# Editing a nanobody against a DUF1801 domain-containing protein

The target is a DUF1801 domain-containing protein from an Anaerolineales bacterium: MIKKTKLTGTQEVELYIEETDHPLKNEIIALRKIILALDSDITEHIKWNAPSFCVNGEDRFTFKLNSPQAVDIVFHRGAKVKVMPEGRLIEDPNGLLKWATNDRAVATFTNMNAIQNNEFILTELIKEWKKVTA

The starting nanobody, numbered sequentially along its chain, is: EVQLVESGGGLVQPGGSLRLSCAASGFIFRFSDMSWVRQAPGKGLEWVSYIEFRGGDTNYADSVKGRFTISRDNSKNTLYLQMNSLRAEDTASYYCAREGFLRPGYDVWGQGTLVTVSS

Folding the sequences together gives this model.
Amino acid sequence: MIKKTKLTGTQEVELYIEETDHPLKNEIIALRKIILALDSDITEHIKWNAPSFCVNGEDRFTFKLNSPQAVDIVFHRGAKVKVMPEGRLIEDPNGLLKWATNDRAVATFTNMNAIQNNEFILTELIKEWKKVTA
Amino acid sequence: EVQLVESGGGLVQPGGSLRLSCAASGFIFRFSDMSWVRQAPGKGLEWVSYIEFRGGDTNYADSVKGRFTISRDNSKNTLYLQMNSLRAEDTASYYCAREGFLRPGYDVWGQGTLVTVSS
């Protein structure tokens, strides 16, 4: 019986990270730690073939790892259709986010220095996104 | 490189069966949700079936429910479609597709395999 138990969300992410050969694997690990360290009620699992992070059980931050040259963090409101807000959900005064819609934006990191240099800004954006999408 | 390669299509009589296979490479298949989509000659794309990456959650279009079974073998990186009680209207090119991020639709497609149901 292979299904002795279902994997937890964290176990899924750990296996994903173990198996990935993404050239920016260390950056993926660093960004995962930053997101999880923000709040003990942030949970994780695999969704859309990547690590995804949930607030109150809903996906809000998801890695997009299609490019071997970048780790993208997609800020979003999950898979359920919602009324589009009239303006962007948060302020981004440092311009770290590229906005696809008023409720969907992407932070892109190409190396560890970029993460280190922007860790405070990223942390503040994640806190605000979590607050406004609660 | 990310690839999906379908096989198993062919000519079959009405009432017959076929099993389609889709070999995946270049990504972690066991963590990807997958679908079968078909296109009849001269028609648009029609979603056929979906399987969640853990294998427990499946869904089917009404037109194939009860006749088709989607499955996967994650140890072989392979998606399957068992097609029973085939009808002329099942004639189509069948594509396996990886579910895309957040958008409706698919971000990786195979080349398709043709199924012809004819006397």

All structures here are predicted, and the binding outcomes are computed from them rather than measured.

## 1. Serine in place of Gly100

The starting nanobody has no reliably modelled position on the target, so the contacts of its CDR3 residue Gly100 are unknown. From what the model says, serine here likely diminishes binding. The variant's placement is also uncertain, leaving the loss unexplained.

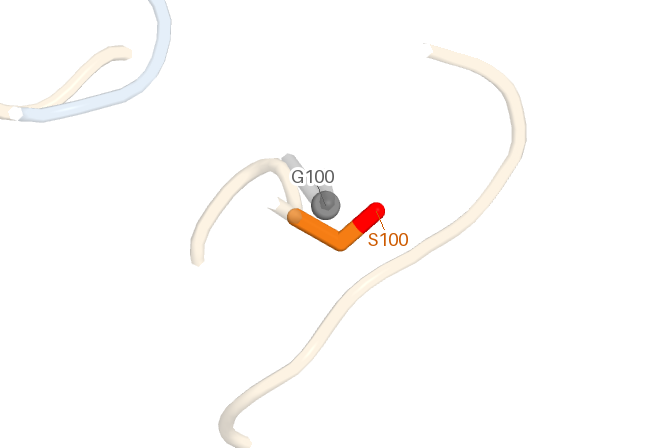
Serine (orange) in place of Gly100 (gray), with no target residue (blue in other close-ups) near enough to draw. These views use one predicted model apiece and draw its polar contacts as dashes; some don't hold up in repeat predictions, and the text doesn't count them.

## 2. Lysine in place of Ile28

The starting design remains the current lead, and its Ile28, in CDR1, has no assignable partners. Following the edit to lysine, the binder is predicted to bind less tightly. No dependable pose emerges to show why the longer, positive side chain fares worse.

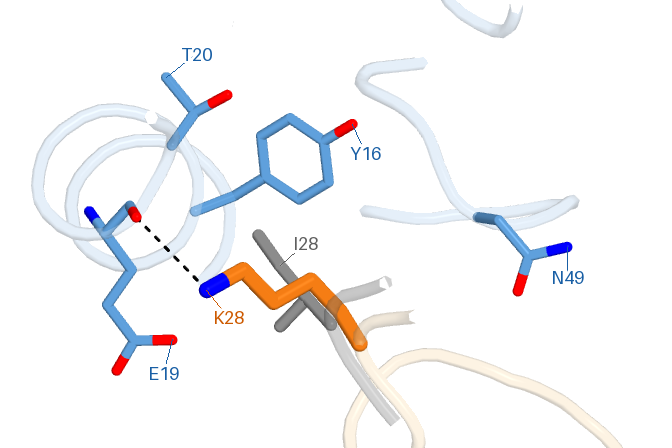
Lysine in place of Ile28, with target Tyr16, Glu19, Thr20 and Asn49.

## 3. Valine in place of Phe53

This edit trades an aromatic ring in CDR2, its contacts undefined, for a small branched side chain. Swap in valine and the nanobody ends up a weaker predicted binder. Lost hydrophobic surface may be responsible, though the pose stays unresolved.

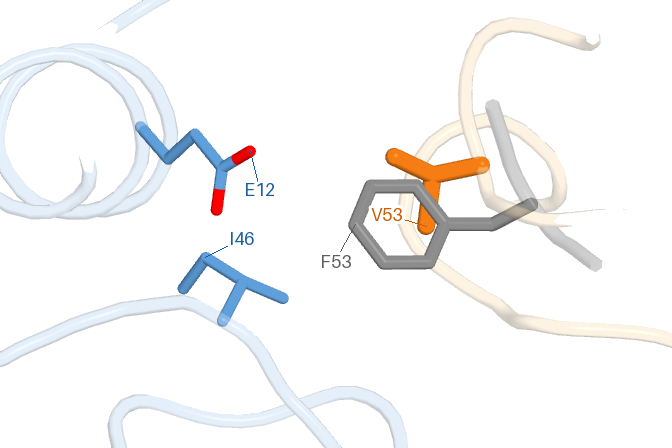
Valine in place of Phe53, with target Glu12 and Ile46.

## 4. Asparagine in place of Ile28

Binder Ile28, still without known contacts, now becomes polar but uncharged. In the model, asparagine appears to have little effect on binding, and it is not kept. The pose remains uncertain, but the comparison with lysine suggests that added length or charge matters more than lost hydrophobicity.

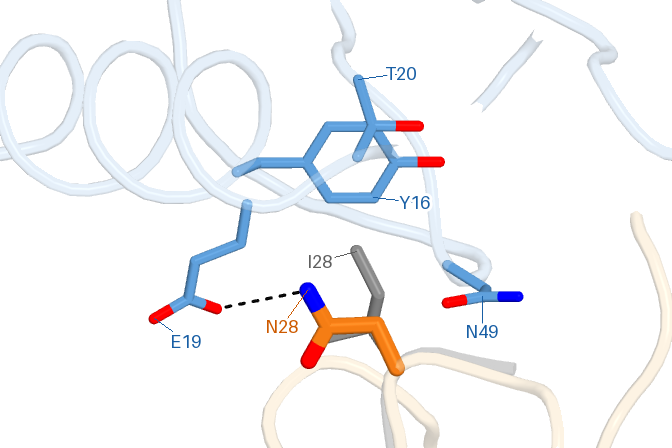
Asparagine in place of Ile28, with target Tyr16, Glu19, Thr20 and Asn49.

## 5. Tyrosine in place of Asp33

Asp33 is a short acidic residue in CDR1 with no established partner. The tyrosine variant is predicted to be affinity-lowering. The ring may be too bulky, but there is no trustworthy pose to confirm this.

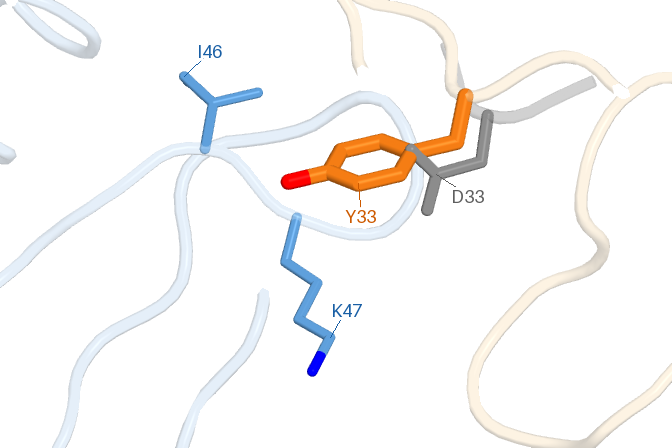
Tyrosine in place of Asp33, with target Ile46 and Lys47.

## 6. Tyrosine in place of Phe31

This edit adds a hydroxyl to Phe31 in CDR1, whose surroundings are undetermined. According to the model, it likely weakens binding. The variant cannot be placed reliably either, though the cost of burying a polar group is one possible cause.

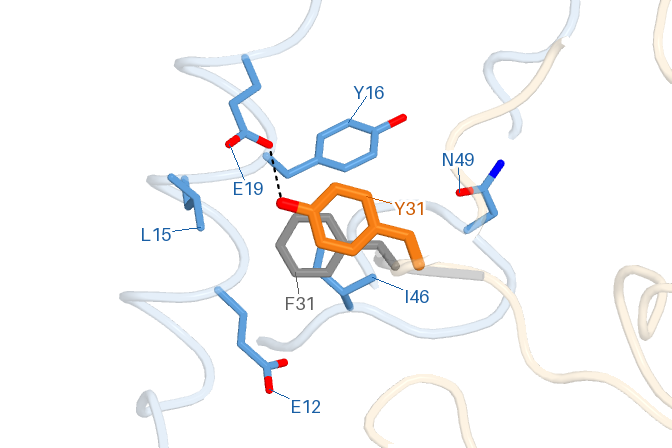
Tyrosine in place of Phe31, with target residues including Glu12, Leu15, Tyr16 and Ile46.

## 7. Glutamate in place of Arg103

This edit reverses the charge of Arg103 in CDR3, whose contacts are likewise unknown. With glutamate, the binder is expected to hold the target more tightly, and the variant becomes the current lead.

The nanobody now adopts a defined pose, yet Glu103 makes no consistent contact with the target. Removing a positive charge may ease repulsion from basic target residues, but direct contacts do not explain the gain.

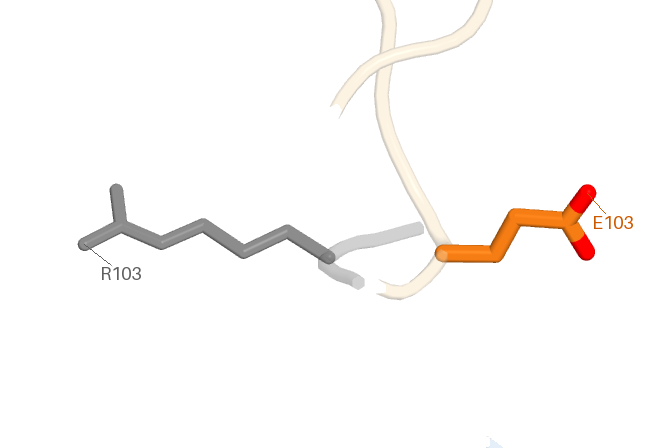
Glutamate in place of Arg103, with the old binder laid onto the new pose and no target residue near enough to draw.

## 8. Tyrosine in place of Arg30

In the current lead, Arg30 of CDR1 rests against target Leu15 and forms a salt bridge with target Glu19. Swap in tyrosine and the modelled binding ends up far weaker. The defined pose disappears, plausibly because a rigid, neutral ring can neither pair with the acid nor fit as a flexible arginine does.

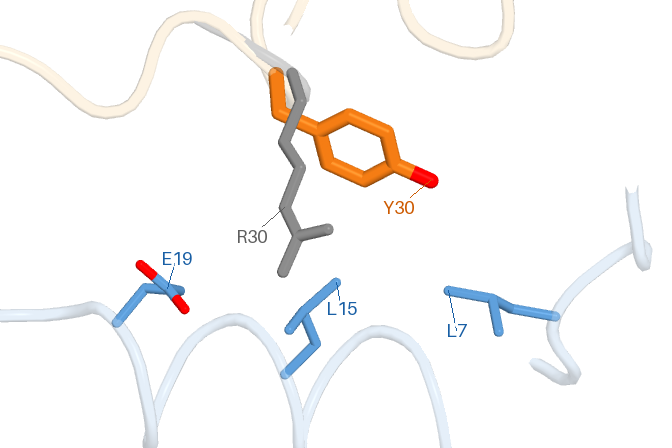
Tyrosine in place of Arg30, with target Leu7, Leu15 and Glu19.

## 9. Isoleucine in place of Arg54

Arg54 in CDR2 forms a salt bridge with target Glu12. Isoleucine here appears to impair predicted binding. The model no longer settles on a pose, which suggests that this charge pair helps anchor the nanobody.

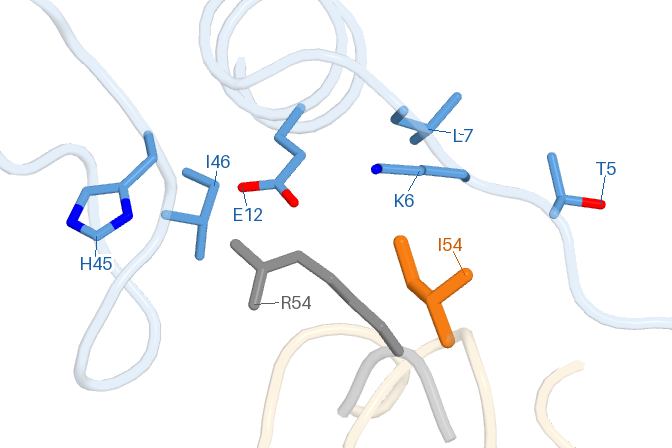
Isoleucine in place of Arg54, with target residues including Lys6, Glu12, His45 and Ile46.

## 10. Arginine in place of Phe31

In the current lead, Phe31 nestles among target Glu12, Leu15 and Tyr16 on a helix and Ile46 on a strand. The arginine variant is computed to be strongly affinity-lowering, and its placement becomes uncertain. Together with the earlier tyrosine result, this suggests a largely hydrophobic pocket that prefers a nonpolar ring.

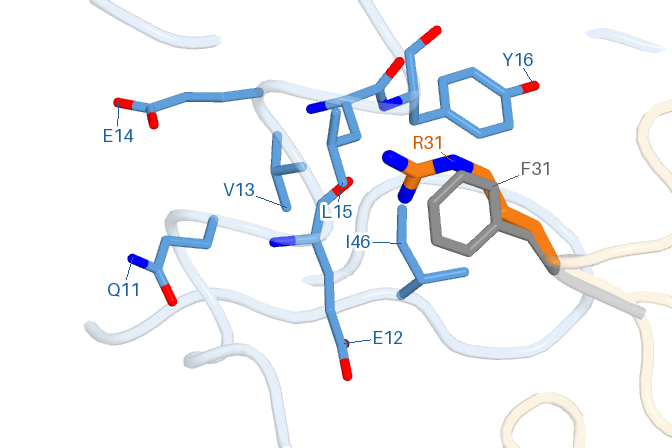
Arginine in place of Phe31, laid onto the earlier design's pose, with target residues including Glu12, Leu15, Tyr16 and Ile46.

## 11. Glycine in place of Asp33

Binder Asp33 has no persistent target contact, and this edit removes its side chain. From what the model says, glycine likely leaves binding about the same, so the current lead stands.

Gly33 also lacks a steady partner. Elsewhere, binder Arg30 gains packing against target Glu19, while binder Leu102 loses touch with target Gly78 and Ala79. The acid seems dispensable, so tyrosine's earlier penalty more likely reflects bulk.

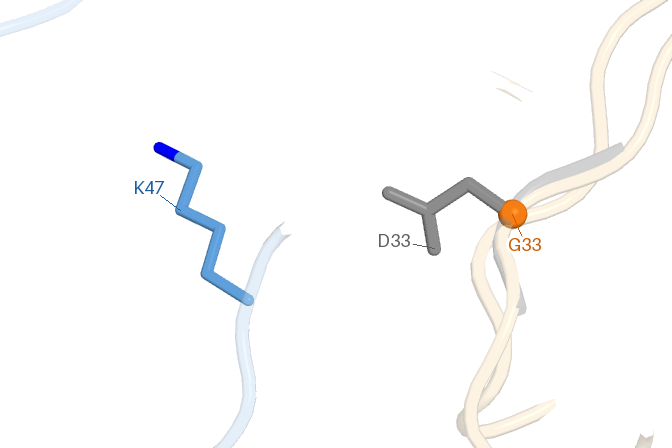
Glycine in place of Asp33, with target Lys47.

## 12. Tyrosine in place of Leu102

Leu102 in CDR3 lies against target Trp48, His76, Gly78, Ala79 and Arg104. Following the edit to tyrosine, the nanobody is predicted to bind about as tightly as the current lead, and leucine stays.

Tyr102 keeps the packing with Trp48 and Gly78, loses the rest, and hydrogen-bonds to the Gly78 backbone. The new bond may offset the lost packing.

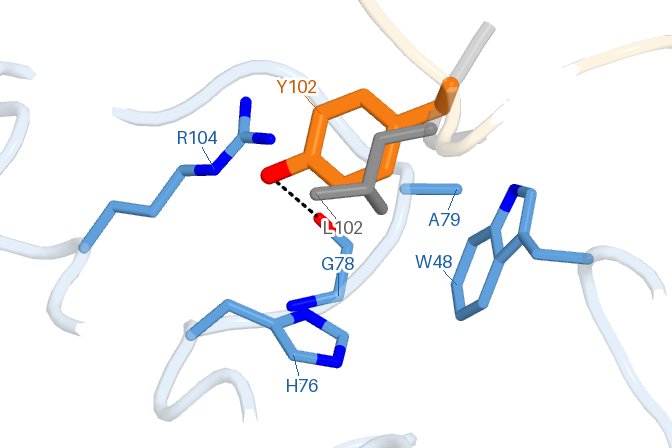
Tyrosine in place of Leu102, with target Trp48, His76, Gly78, Ala79 and Arg104.

## 13. Leucine in place of Arg30

Binder Arg30 both touches target Leu15 and pairs with target Glu19. Put in leucine and the nanobody ends up a weaker binder in the model.

Leu30 still meets Leu15, but the bridge to Glu19 is gone, and a new one between binder Glu103 and target Arg104 does not make up the difference. Since leucine and tyrosine both lose ground, positive charge probably matters here.

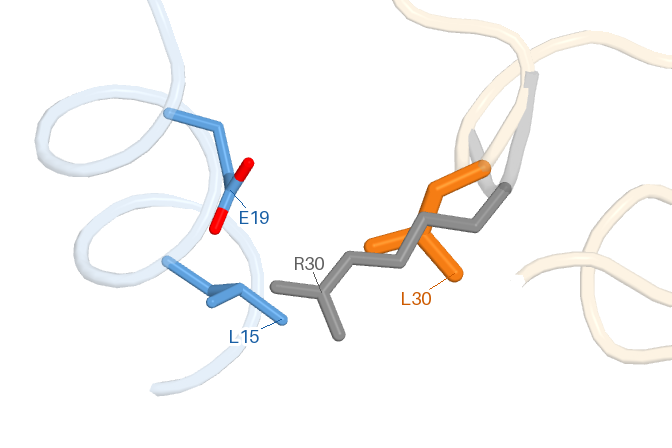
Leucine in place of Arg30, with target Leu15 and Glu19.

## 14. Aspartate in place of Gly55

Gly55 in CDR2 makes no lasting contact with the target. Aspartate here appears to improve predicted binding greatly, and it joins Glu103 in the current lead.

Asp55 forms a salt bridge with Lys6 on a target loop. Binder Arg54 now also leans on Lys6 and hydrogen-bonds to the backbone of target Ile46, while binder Arg98 meets target Asn49. The new charge pair may steady CDR2 and help its neighbor engage.

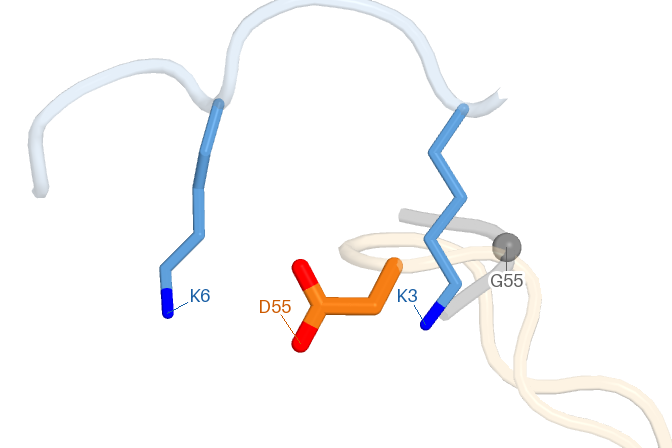
Aspartate in place of Gly55, with target Lys3 and Lys6.

## 15. Aspartate in place of Pro104

Pro104 in the binder's CDR3 has no regular partner on the target. The aspartate variant is predicted to be affinity-enhancing and becomes the current lead.

Binder Asp104 forms a salt bridge with target Arg104, which now packs against binder Phe101 instead of Leu102. Binder Asp107 gains a hydrogen bond to target Asn66. Charge complementarity is the likely reason, although removing proline may also let the loop adjust.

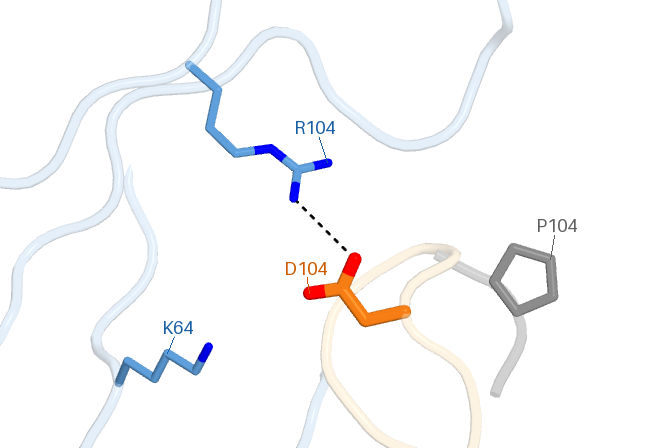
Aspartate in place of Pro104, with the old binder laid onto the new pose, beside target Lys64 and Arg104.

## What this target wants from a binder

The best design carries glutamate in place of Arg103, aspartate in place of Gly55 and aspartate in place of Pro104. It has a confidently modelled interface and is predicted to bind far better than the start.

Its sequence is: EVQLVESGGGLVQPGGSLRLSCAASGFIFRFSDMSWVRQAPGKGLEWVSYIEFRDGDTNYADSVKGRFTISRDNSKNTLYLQMNSLRAEDTASYYCAREGFLEDGYDVWGQGTLVTVSS

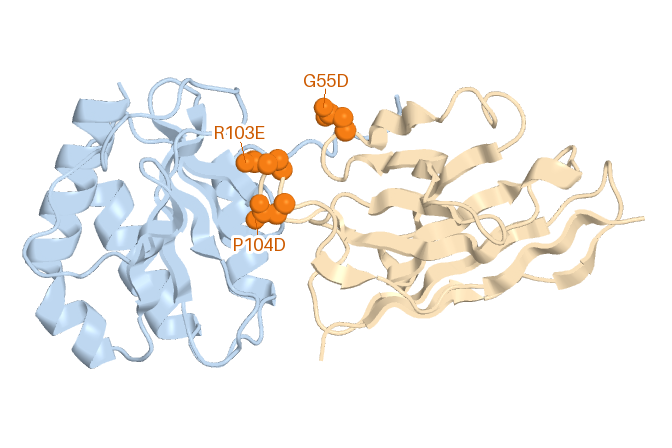
The final complex, with the target pale blue, the binder pale orange and the side chains that differ from the start as orange spheres.

The predictions favor charges matched to each part of the target. Arginines at binder positions 30 and 54 pair with the helix acids Glu19 and Glu12, respectively. Acidic side chains suit the target's basic residues: binder Asp55 pairs with Lys6, and in the final design binder Glu103 and Asp104 both pair with Arg104.

They also favor keeping the nonpolar packing. Binder Phe31 sits between the target helix and Ile46, with binder Phe53 against target Glu12 and Ile46. In CDR3, Phe101 and Leu102 cover target Trp48 and His76, although Phe101 is untested. Asparagine at binder position 28, glycine at 33 and tyrosine at 102 are tolerated without clear gain.

The predictions argue against uncharged replacements for the arginines at 30 and 54, polar or charged groups at 31, and shrinking Phe53 to valine. In the starting design, they also disfavor lysine at 28, tyrosine at 33 and serine at 100, though the structural reasons remain uncertain.